Scientist: The target is a thioesterase from Nocardioides: MSRAPSVTDLRALPASYTTEVTADLVDANGHLNVRHHVALHDEAGWAFFADLGFTPERIEEGRHNFFDLEHHVRYLAEARLGERLSVRHRLVARTSKALHLVSYLVNDSTDAVASTLEVVTLMVDLDTRRPVDHTAEEAAVLDARLAADRALGWDAGLSGVLGLRPARP

The starting binder is this nanobody, numbered sequentially: QVQLVESGGGLVQAGGSLRLSCTASGRTDGIRRFAWFRQAPGKEREFLATVGGLTGLAYYMDSVKGRFTISRDKGKNTVYLQMDSLKPEDTAVYYCTARERNGGIRRYWGQGTQVTVSS

A model of the two together, with the target as the first chain:
């Protein structure tokens, strides 16, 4: 398992979402609850994909949507009430139907990576509930972002246990 | 399962305002997004706005942007639609929906609440 990227490296990615830790997100110790780490990653993913053209109206109008198959989460640093967070995303790989990416929750108040969520997600037709190929337009957008993210040159901090290939030998 | 109950519909004059509420009950911990739709007589159901259950990130169709505001009460699993500057063409049955995590494959619908805007 690779180390998480530095905050300096992660800031080369656009912030897909920014927020502040509010009282409803913390546990009794005043720290961001582990379940809210995952929920923030998930909801920030909507903003990331919306910026790529996978907008909420496409989904609400009965189009394709991403269906997560596997998550690998790492909890690396605390986020406390009132601290500022950003979520940044890096695409890693794509097949005709699937996407591998990492979501990074950065604590901008402490300059630390708070958590990472590595995702394998499948495109699904919401009506048939079956896996579908990315359309030509979808593939073009995803491949352009993949190329841009790959060009950054730093290690994505992958788990080594998730991927778009069949199960490990 | 999840049940959604809308309220706040009624009769209002053009230019007036209404606030719709939608309260979710049951196994609500998996809900990630809420949305409002409407359906006028003889028309297809129309998506209006959506809001993130945790982040509060909202999205609006152009037909209602600037007049309608979607919001939520984090502590009560309740979502609101504040409707201002109402027009007769806003007359419809308004439906609340909620979607679970993982892309919203599981969706829940309310029974709807009637809004009538008189000219």
């Amino acid at each position: 398992m690779s180390r998480a990227p530095s905050v300096t490296d992660l800031r080369a990615l656009p912030a897909s979402y920014t927020t502040e830790v509010t009282a409803d997100l913390v546990d009794a110790n005043g720290h961001l609850n582990v379940r809210h780490h995952v929920a923030l990653h998930d909801e920030a993913g909507w903003a990331f994909f919306a910026d790529l053209g996978f907008t909420p109206e496409r989904i609400e109008e009965g189009r394709h949507n991403f269906f997560d198959l596997e998550h690998h989460v790492r909890y690396l640093a605390e986020a406390r009430l009132g601290e500022r967070l950003s979520v940044r995303h890096r695409l890693v790989a794509r097949t005709s139907k699937a996407l591998h990416l990492v979501s990074y929750l950065v604590n901008d108040s402490t300059d630390a990576v708070a958590s990472t969520l590595e995702v394998v997600t499948l495109m699904v037709d919401l009506d048939t509930r079956r896996p579908v190929d990315h359309t030509a337009e979808e593939a073009a957008v995803l491949d352009a972002r993949l190329a841009a993210d790959r060009a950054l040159g730093w290690d994505a901090g992958l788990s080594g246990v998730l991927g778009l290939r069949p199960a490990r030998p | 399962q999840v049940q959604l109950v809308e309220s706040g519909g009624g009769l209002v004059q053009a230019g007036g305002s209404l606030r719709l509420s939608c309260t979710a009950s049951g196994r609500t911990d998996g809900i990630r997004r809420f949305a409002w739709f409407r359906q006028a007589p003889g028309k297809e159901r129309e998506f209006l706005a959506t809001v993130g259950g945790l982040t509060g990130l909202a999205y609006y169709m152009d037909s209602v942007k600037g007049r309608f505001t979607i919001s939520r009460d984090k502590g009560k699993n309740t979502v609101y639609l504040q409707m201002d500057s109402l027009k007769p063409e806003d007359t419809a049955v308004y439906y609340c929906t909620a979607r679970e995590r993982n892309g919203g494959i599981r969706r829940y619908w309310g029974q709807g609440t009637q809004v009538t805007v008189s000219s």

Colleague: All structures and outcomes here come from prediction, not measurement, so real binding may differ.

Scientist: The first trial makes p.Arg33His, p.Gly104Ser and p.Ile105Val in the binder. Arg33 in CDR1 rests on target Trp46. In CDR3, Gly104 grazes target Asn65, and Ile105 meets target Phe67 and Arg129. What happens?

Colleague: The set is predicted to be harmless, and the start remains the running best. The pose shifts, with His33 still on Trp46, Ser104 free, and Val105 against target Leu126 and Arg129. Gained and lost contacts may balance.

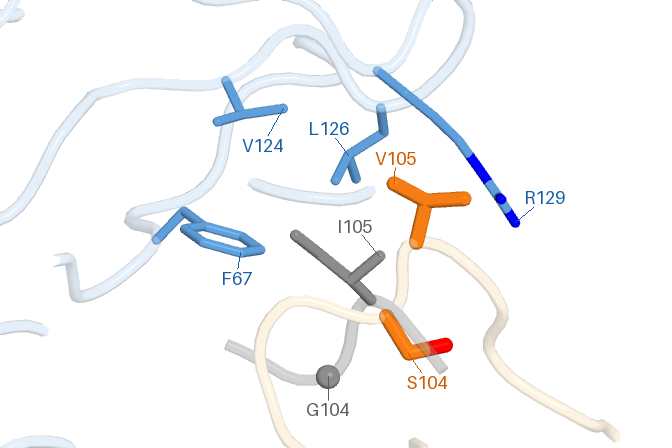
Binder changes p.Ile105Val and p.Gly104Ser near target Phe67, Leu126 and Arg129, with old side chains gray, new ones orange and target residues blue. Only one of the repeated predictions is pictured each time, with dashes for its possible hydrogen bonds; the description keeps to bonds found in a majority of the models.

Scientist: What about p.Ala35Arg with p.Asn102Tyr? Ala35 in CDR1 brushes target Glu60, and Asn102 in CDR3 lies against target Phe67.

Colleague: Predicted affinity decreases, so neither stays. No reliable pose emerges, leaving it unclear whether either larger side chain causes crowding.

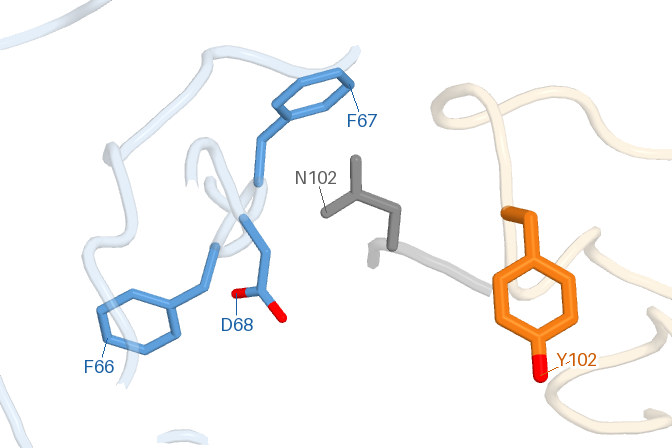
Binder change p.Asn102Tyr, overlaid on the earlier pose, near target Phe66, Phe67 and Asp68.

Scientist: And p.Thr50Ser with p.Leu54Arg, both in CDR2? Thr50 touches target Pro56. Leu54 nestles among target Leu25, His36, Ala39 and Leu40, its backbone hydrogen bonded to Glu43.

Colleague: That pair is predicted to be very harmful and is dropped. The binder's placement becomes uncertain. Putting a charge into a largely hydrophobic patch is a plausible cause, though Ser50 could contribute.

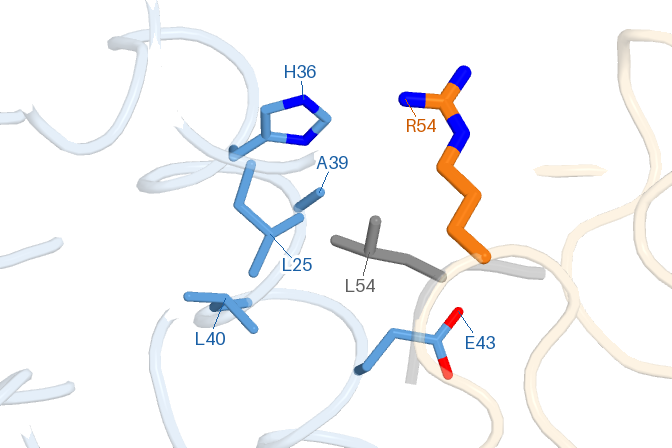
Binder change p.Leu54Arg near target Leu25, His36, Ala39, Leu40 and Glu43.

Scientist: How do p.Gly53Trp and p.Asn102Arg fare? Gly53 in CDR2 skims target Glu43, and Asn102 has its contact with target Phe67.

Colleague: They are expected to enhance affinity greatly, giving a new running best. The Trp53 backbone hydrogen bonds to Glu43. Arg102 stretches along target Gly45, Trp46 and Phe49, forms a salt bridge with Asp68 and makes a backbone hydrogen bond to Asp42. Binder Gly103 also bonds to the Asp68 backbone. Arginine's long stem and positive tip seem suited to this aromatic, acidic site, but Trp53 may share the credit.

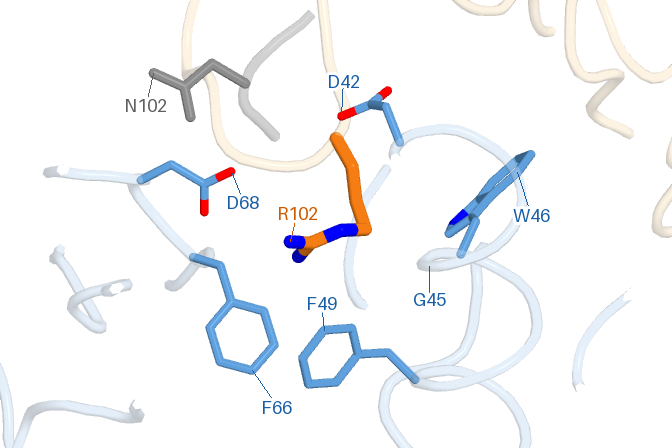
Binder change p.Asn102Arg, with the binders superimposed, near target Asp42, Trp46, Phe49 and Asp68.

Scientist: Now take p.Thr50Tyr and p.Gly52Phe in CDR2. Thr50 sits on target Pro56, while Gly52 hardly reaches target Glu43.

Colleague: Predicted affinity decreases, and both are discarded. Tyr50 keeps Pro56, and Phe52 presses on target Glu43 and Trp46. But the pose moves, and binder framework residues Phe37 and Phe47 leave target Glu60. The rings may need more room than there is.

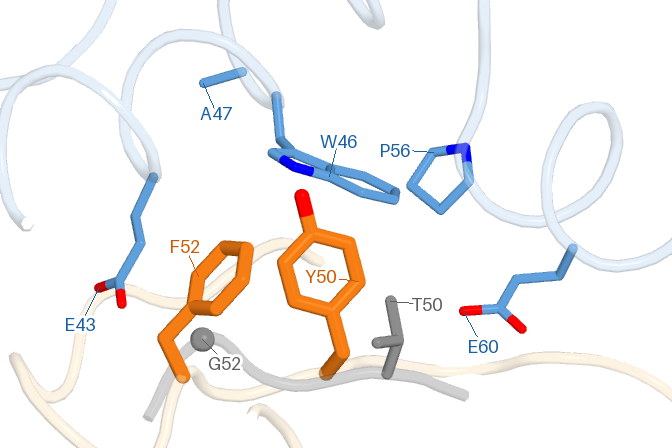
Binder changes p.Thr50Tyr and p.Gly52Phe near target Glu43, Trp46, Pro56 and Glu60.

Scientist: What of p.Tyr59Pro with p.Ile105Arg? Tyr59 in CDR2 leans on target Pro56, and Ile105 on target Phe67, Leu126 and Arg129.

Colleague: These are expected to reduce affinity sharply, so the running best stands. Pro59 has no lasting contact, Arg105 brings a positive charge beside Arg129, and binder Gly103 loses its bond to target Asp68. Charge repulsion and the missing aromatic ring could both matter.

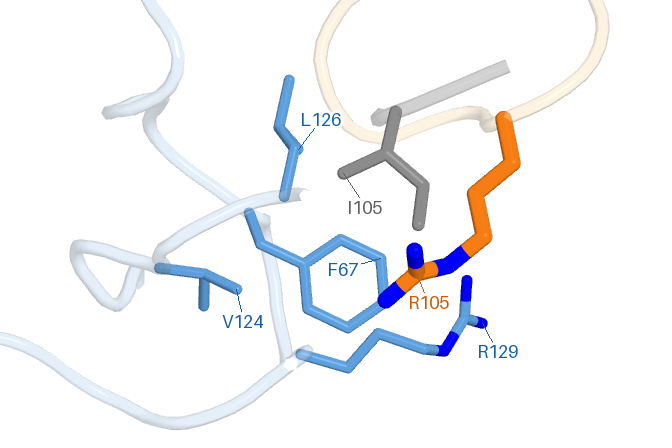
Binder change p.Ile105Arg near target Phe67, Val124, Leu126 and Arg129.

Scientist: Next come p.Val51Ile and p.Gly52Ala in CDR2. Val51 has no regular contact with the target, and Gly52 just brushes its Glu43.

Colleague: The pair is predicted to be helpful and joins the running best. Ile51 stays clear of the target, while Ala52 settles against Glu43. Binder Arg32 gains contact with target Asp42, though binder Thr55 leaves target Tyr17. A methyl group may fill a gap too small for phenylalanine, and Ile51 could help indirectly.

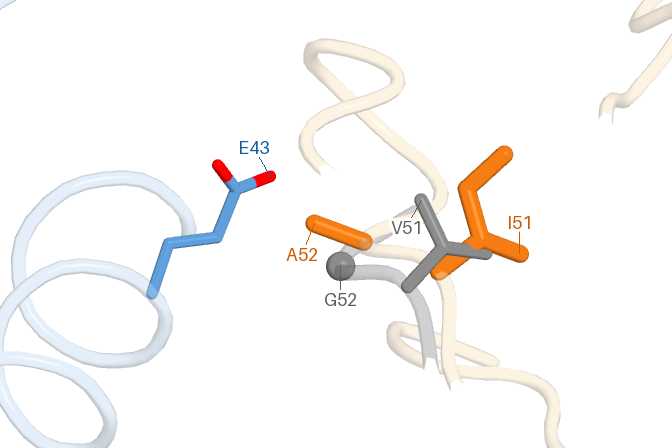
Binder changes p.Gly52Ala and p.Val51Ile near target Glu43.

Scientist: Consider p.Arg32His with p.Gly103Ser. Arg32 in CDR1 lies against target Ala39 and Asp42, and Gly103 in CDR3 shares a backbone hydrogen bond with target Asp68.

Colleague: Predicted affinity decreases steeply, and the pair is set aside. His32 hydrogen bonds to Asp42. Ser103 touches target Phe67 but lacks the Asp68 bond, and binder Arg102 leaves target Gly45 while gaining a salt bridge to Asp42. The loop may need glycine's flexibility, although His32 could also be responsible.

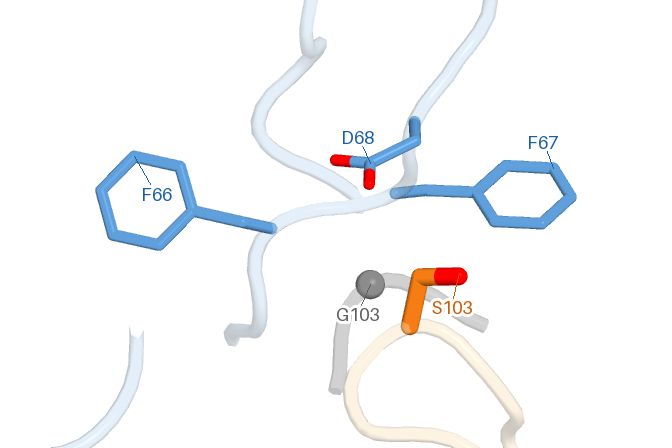
Binder change p.Gly103Ser near target Phe66, Phe67 and Asp68.

Scientist: And p.Arg32His with p.Gly56Asn? Arg32 starts on target Ala39 and Asp42 again, and Gly56 in CDR2 has no steady target partner.

Colleague: This too is predicted to be very harmful and isn't kept. His32 only skims target Asp42 and Glu43, Asn56 finds no partner, and binder Arg102 rearranges as before. Histidine may replace arginine poorly in these surroundings, but each trial also removes a glycine.

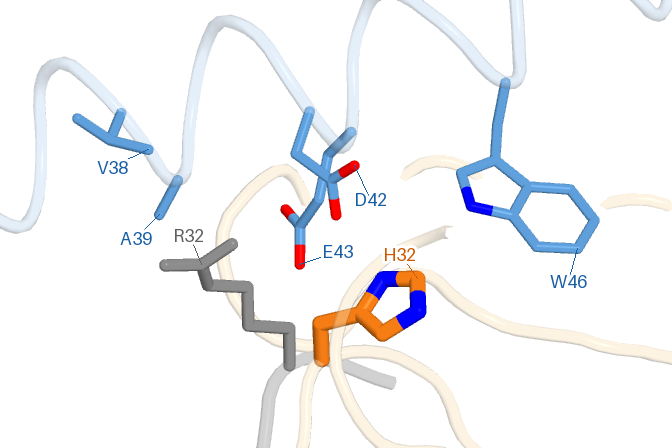
Binder change p.Arg32His near target Ala39, Asp42, Glu43 and Trp46.

Scientist: Suppose p.Arg32His comes with p.Arg33Phe and p.Arg106Trp. Arg32 touches target Ala39 and Asp42, Arg33 rests on target Trp46, and Arg106 in CDR3 has no stable contact.

Colleague: Predicted affinity increases, and all three enter the running best. His32 hydrogen bonds to target Glu43, Phe33 covers Glu43 and Trp46, and Trp106 hydrogen bonds to target Glu60. Binder Thr50 and Ala52 also reach Trp46, while binder Phe47 leaves target Glu57 and Glu61. Closer packing around Trp46 may explain the gain, and the effect of His32 seems to depend on the accompanying changes.

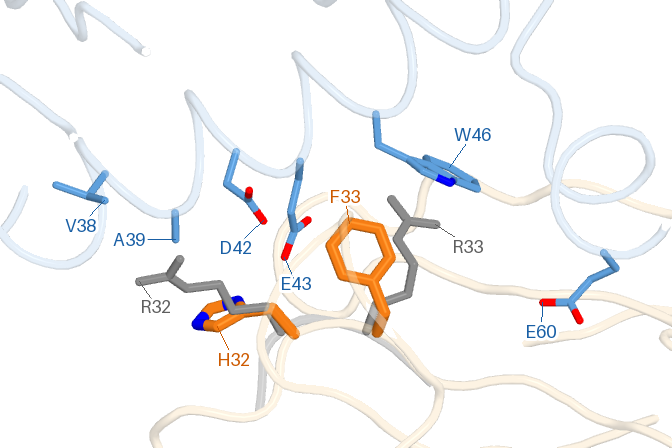
Binder changes p.Arg32His and p.Arg33Phe near target Asp42, Glu43, Trp46 and Glu60.

Scientist: What about p.Arg99Lys and p.Arg107Lys in CDR3? Arg99 lightly touches target Trp46 and Asn65, and Arg107 makes no sustained contact.

Colleague: Predicted affinity is essentially unchanged, so the arginines stay. Lys99 grazes Asn65, and Lys107 remains free. Keeping the charge at such peripheral positions probably disturbs little.

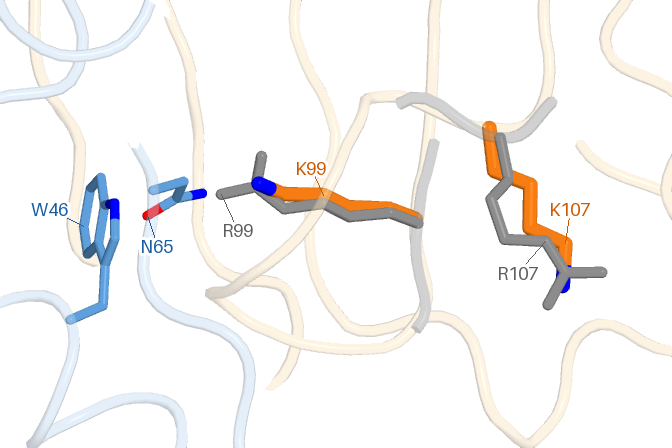
Binder changes p.Arg99Lys and p.Arg107Lys, shown with target Trp46 and Asn65.

Scientist: And p.Ala52Met with p.Arg101Ser? Ala52 sits against target Glu43 and Trp46, while Arg101 in CDR3 brushes target Asp42 and His71.

Colleague: They are expected to reduce affinity and aren't carried forward. Met52 adds target Tyr17 to its contacts, and Ser101 still skims Asp42. However, binder His32 loses its bond to Glu43, and binder Leu54 and Thr55 lose packing on target Leu25 and Glu43, respectively. Like phenylalanine, methionine may be too bulky here.

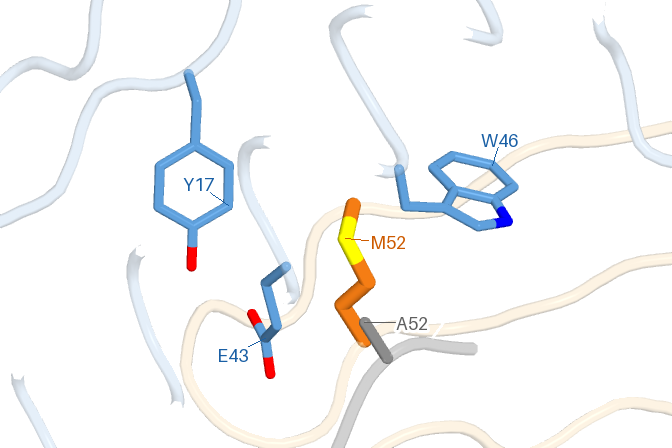
Binder change p.Ala52Met near target Tyr17, Glu43 and Trp46.

Scientist: How about p.Leu57Ile, p.Arg101Ser and p.Arg107Lys? Leu57 in CDR2 contacts target Tyr17 and Trp46, Arg101 grazes target Asp42 and His71, and Arg107 is free.

Colleague: The combination is predicted to be harmless, with no gain, so the running best holds. Ile57 keeps both partners, Ser101 brushes Asp42, and Lys107 stays free. Since Ser101 is tolerated here, Met52 looks the likelier cause of the previous loss.

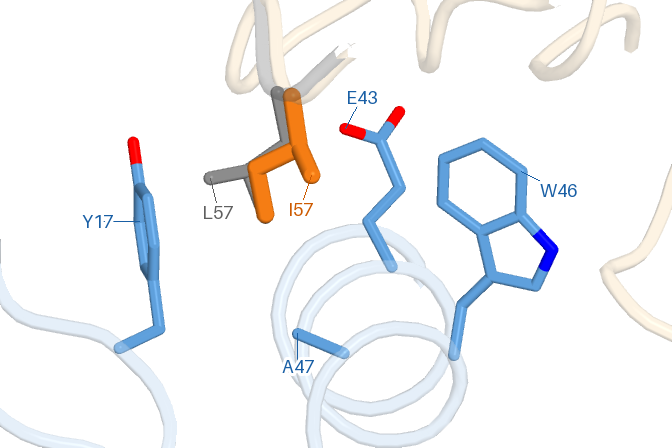
Binder change p.Leu57Ile near target Tyr17, Glu43, Trp46 and Ala47.

Scientist: Take p.His32Tyr with p.Ile105Leu. His32 hydrogen bonds to target Glu43, and Ile105 rests on target Leu126.

Colleague: That pairing is predicted to be harmful and is left behind. Tyr32 lies against target Ala39 without the Glu43 bond, while Leu105 touches target Leu126 and Arg129. Losing the bond may be the cost, though the two changes aren't separated.

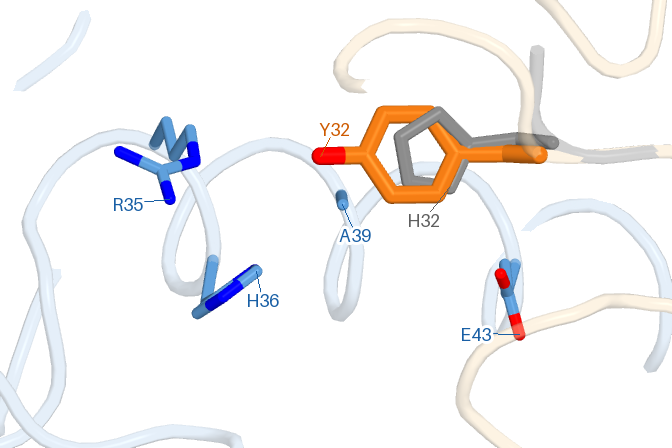
Binder change p.His32Tyr near target Arg35, His36, Ala39 and Glu43.

Scientist: What do p.Phe33Thr and p.Arg102Phe do? Phe33 covers target Glu43 and Trp46. Arg102 runs along target Gly45, Trp46 and Phe49 and forms salt bridges with Asp42 and Asp68.

Colleague: Predicted affinity decreases greatly, so neither is retained. Thr33 loses steady contact. Phe102 keeps Trp46, Phe49 and a backbone bond to Asp42, but cannot form salt bridges. Binder His32 and Gly104 also lose their hydrogen bonds to the target. Both the ring at 33 and the charge at 102 may be missed.

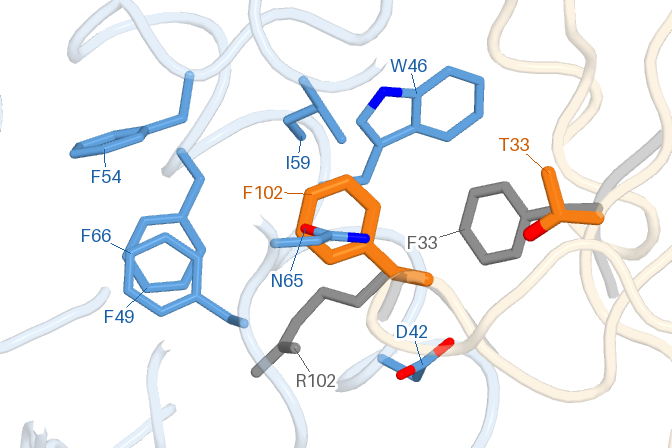
Binder changes p.Arg102Phe and p.Phe33Thr near target Asp42, Trp46, Phe49, Asn65 and Phe66.

Scientist: And p.Phe33Tyr with p.Gly104Leu? Phe33 lies on target Glu43 and Trp46, and Gly104 makes backbone hydrogen bonds to target Asn65 and Phe66.

Colleague: The pair is expected to reduce affinity substantially and is dropped. Tyr33 keeps its packing and adds a hydrogen bond to target Asp42. Leu104 meets target Phe67, Val124, Leu126 and Arg129, but both backbone bonds vanish. Serine was tolerated here before those bonds formed, so bulk may disrupt this later loop arrangement. Tyr33 could also contribute.

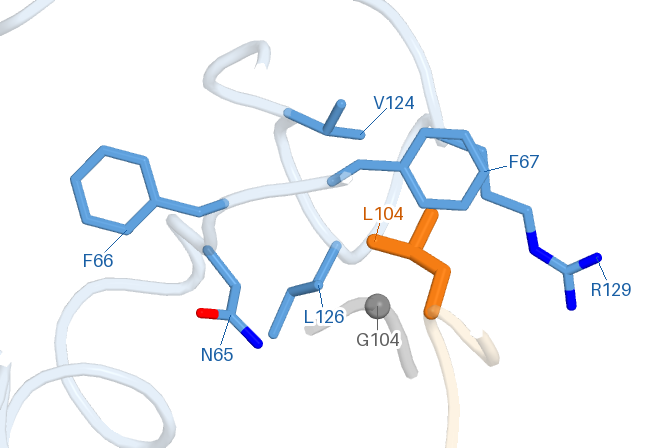
Binder change p.Gly104Leu near target Asn65, Phe66, Phe67, Val124, Leu126 and Arg129.

Scientist: Which design comes out best overall?

Colleague: The one carrying p.Arg32His, p.Arg33Phe, p.Val51Ile, p.Gly52Ala, p.Gly53Trp, p.Asn102Arg and p.Arg106Trp. Its interface is confidently modelled, and its predicted affinity is far above that of the start. Its sequence is: QVQLVESGGGLVQAGGSLRLSCTASGRTDGIHFFAWFRQAPGKEREFLATIAWLTGLAYYMDSVKGRFTISRDKGKNTVYLQMDSLKPEDTAVYYCTARERRGGIWRYWGQGTQVTVSS

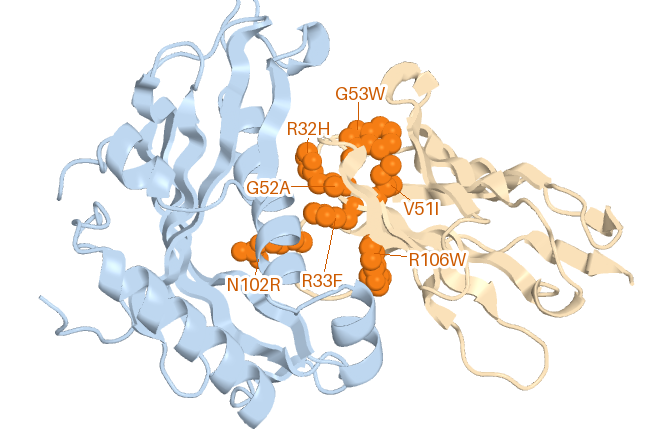
The final complex, with the target pale blue, the binder pale orange and side chains differing from the start as orange spheres.

Scientist: So what does this target want from a binder?

Colleague: The predictions favor close packing on the target helix bearing Asp42, Glu43 and Trp46, though every trial combines changes, so individual roles are inferred. Binder Phe33, small Ala52, hydrophobic residue 57 and aromatic Tyr59 surround target Trp46. Binder His32 and the backbone of residues 53 to 55 hydrogen bond to target Glu43, while Leu54 fills the hydrophobic patch by target Leu25 and Leu40.

In CDR3, they favor a long, positive Arg102 reaching target Asp42 and Asp68, glycines at 103 and 104 beside the target's strand, Ile105 against target Leu126, and Trp106 bonding to target Glu60. Binder positions 99, 101 and 107 appear more permissive.

They disfavor bulk at binder positions 52 and 104, positive charge at 54 or 105, proline at 59, an aromatic residue at 102, and added packing that comes at the expense of existing hydrogen bonds.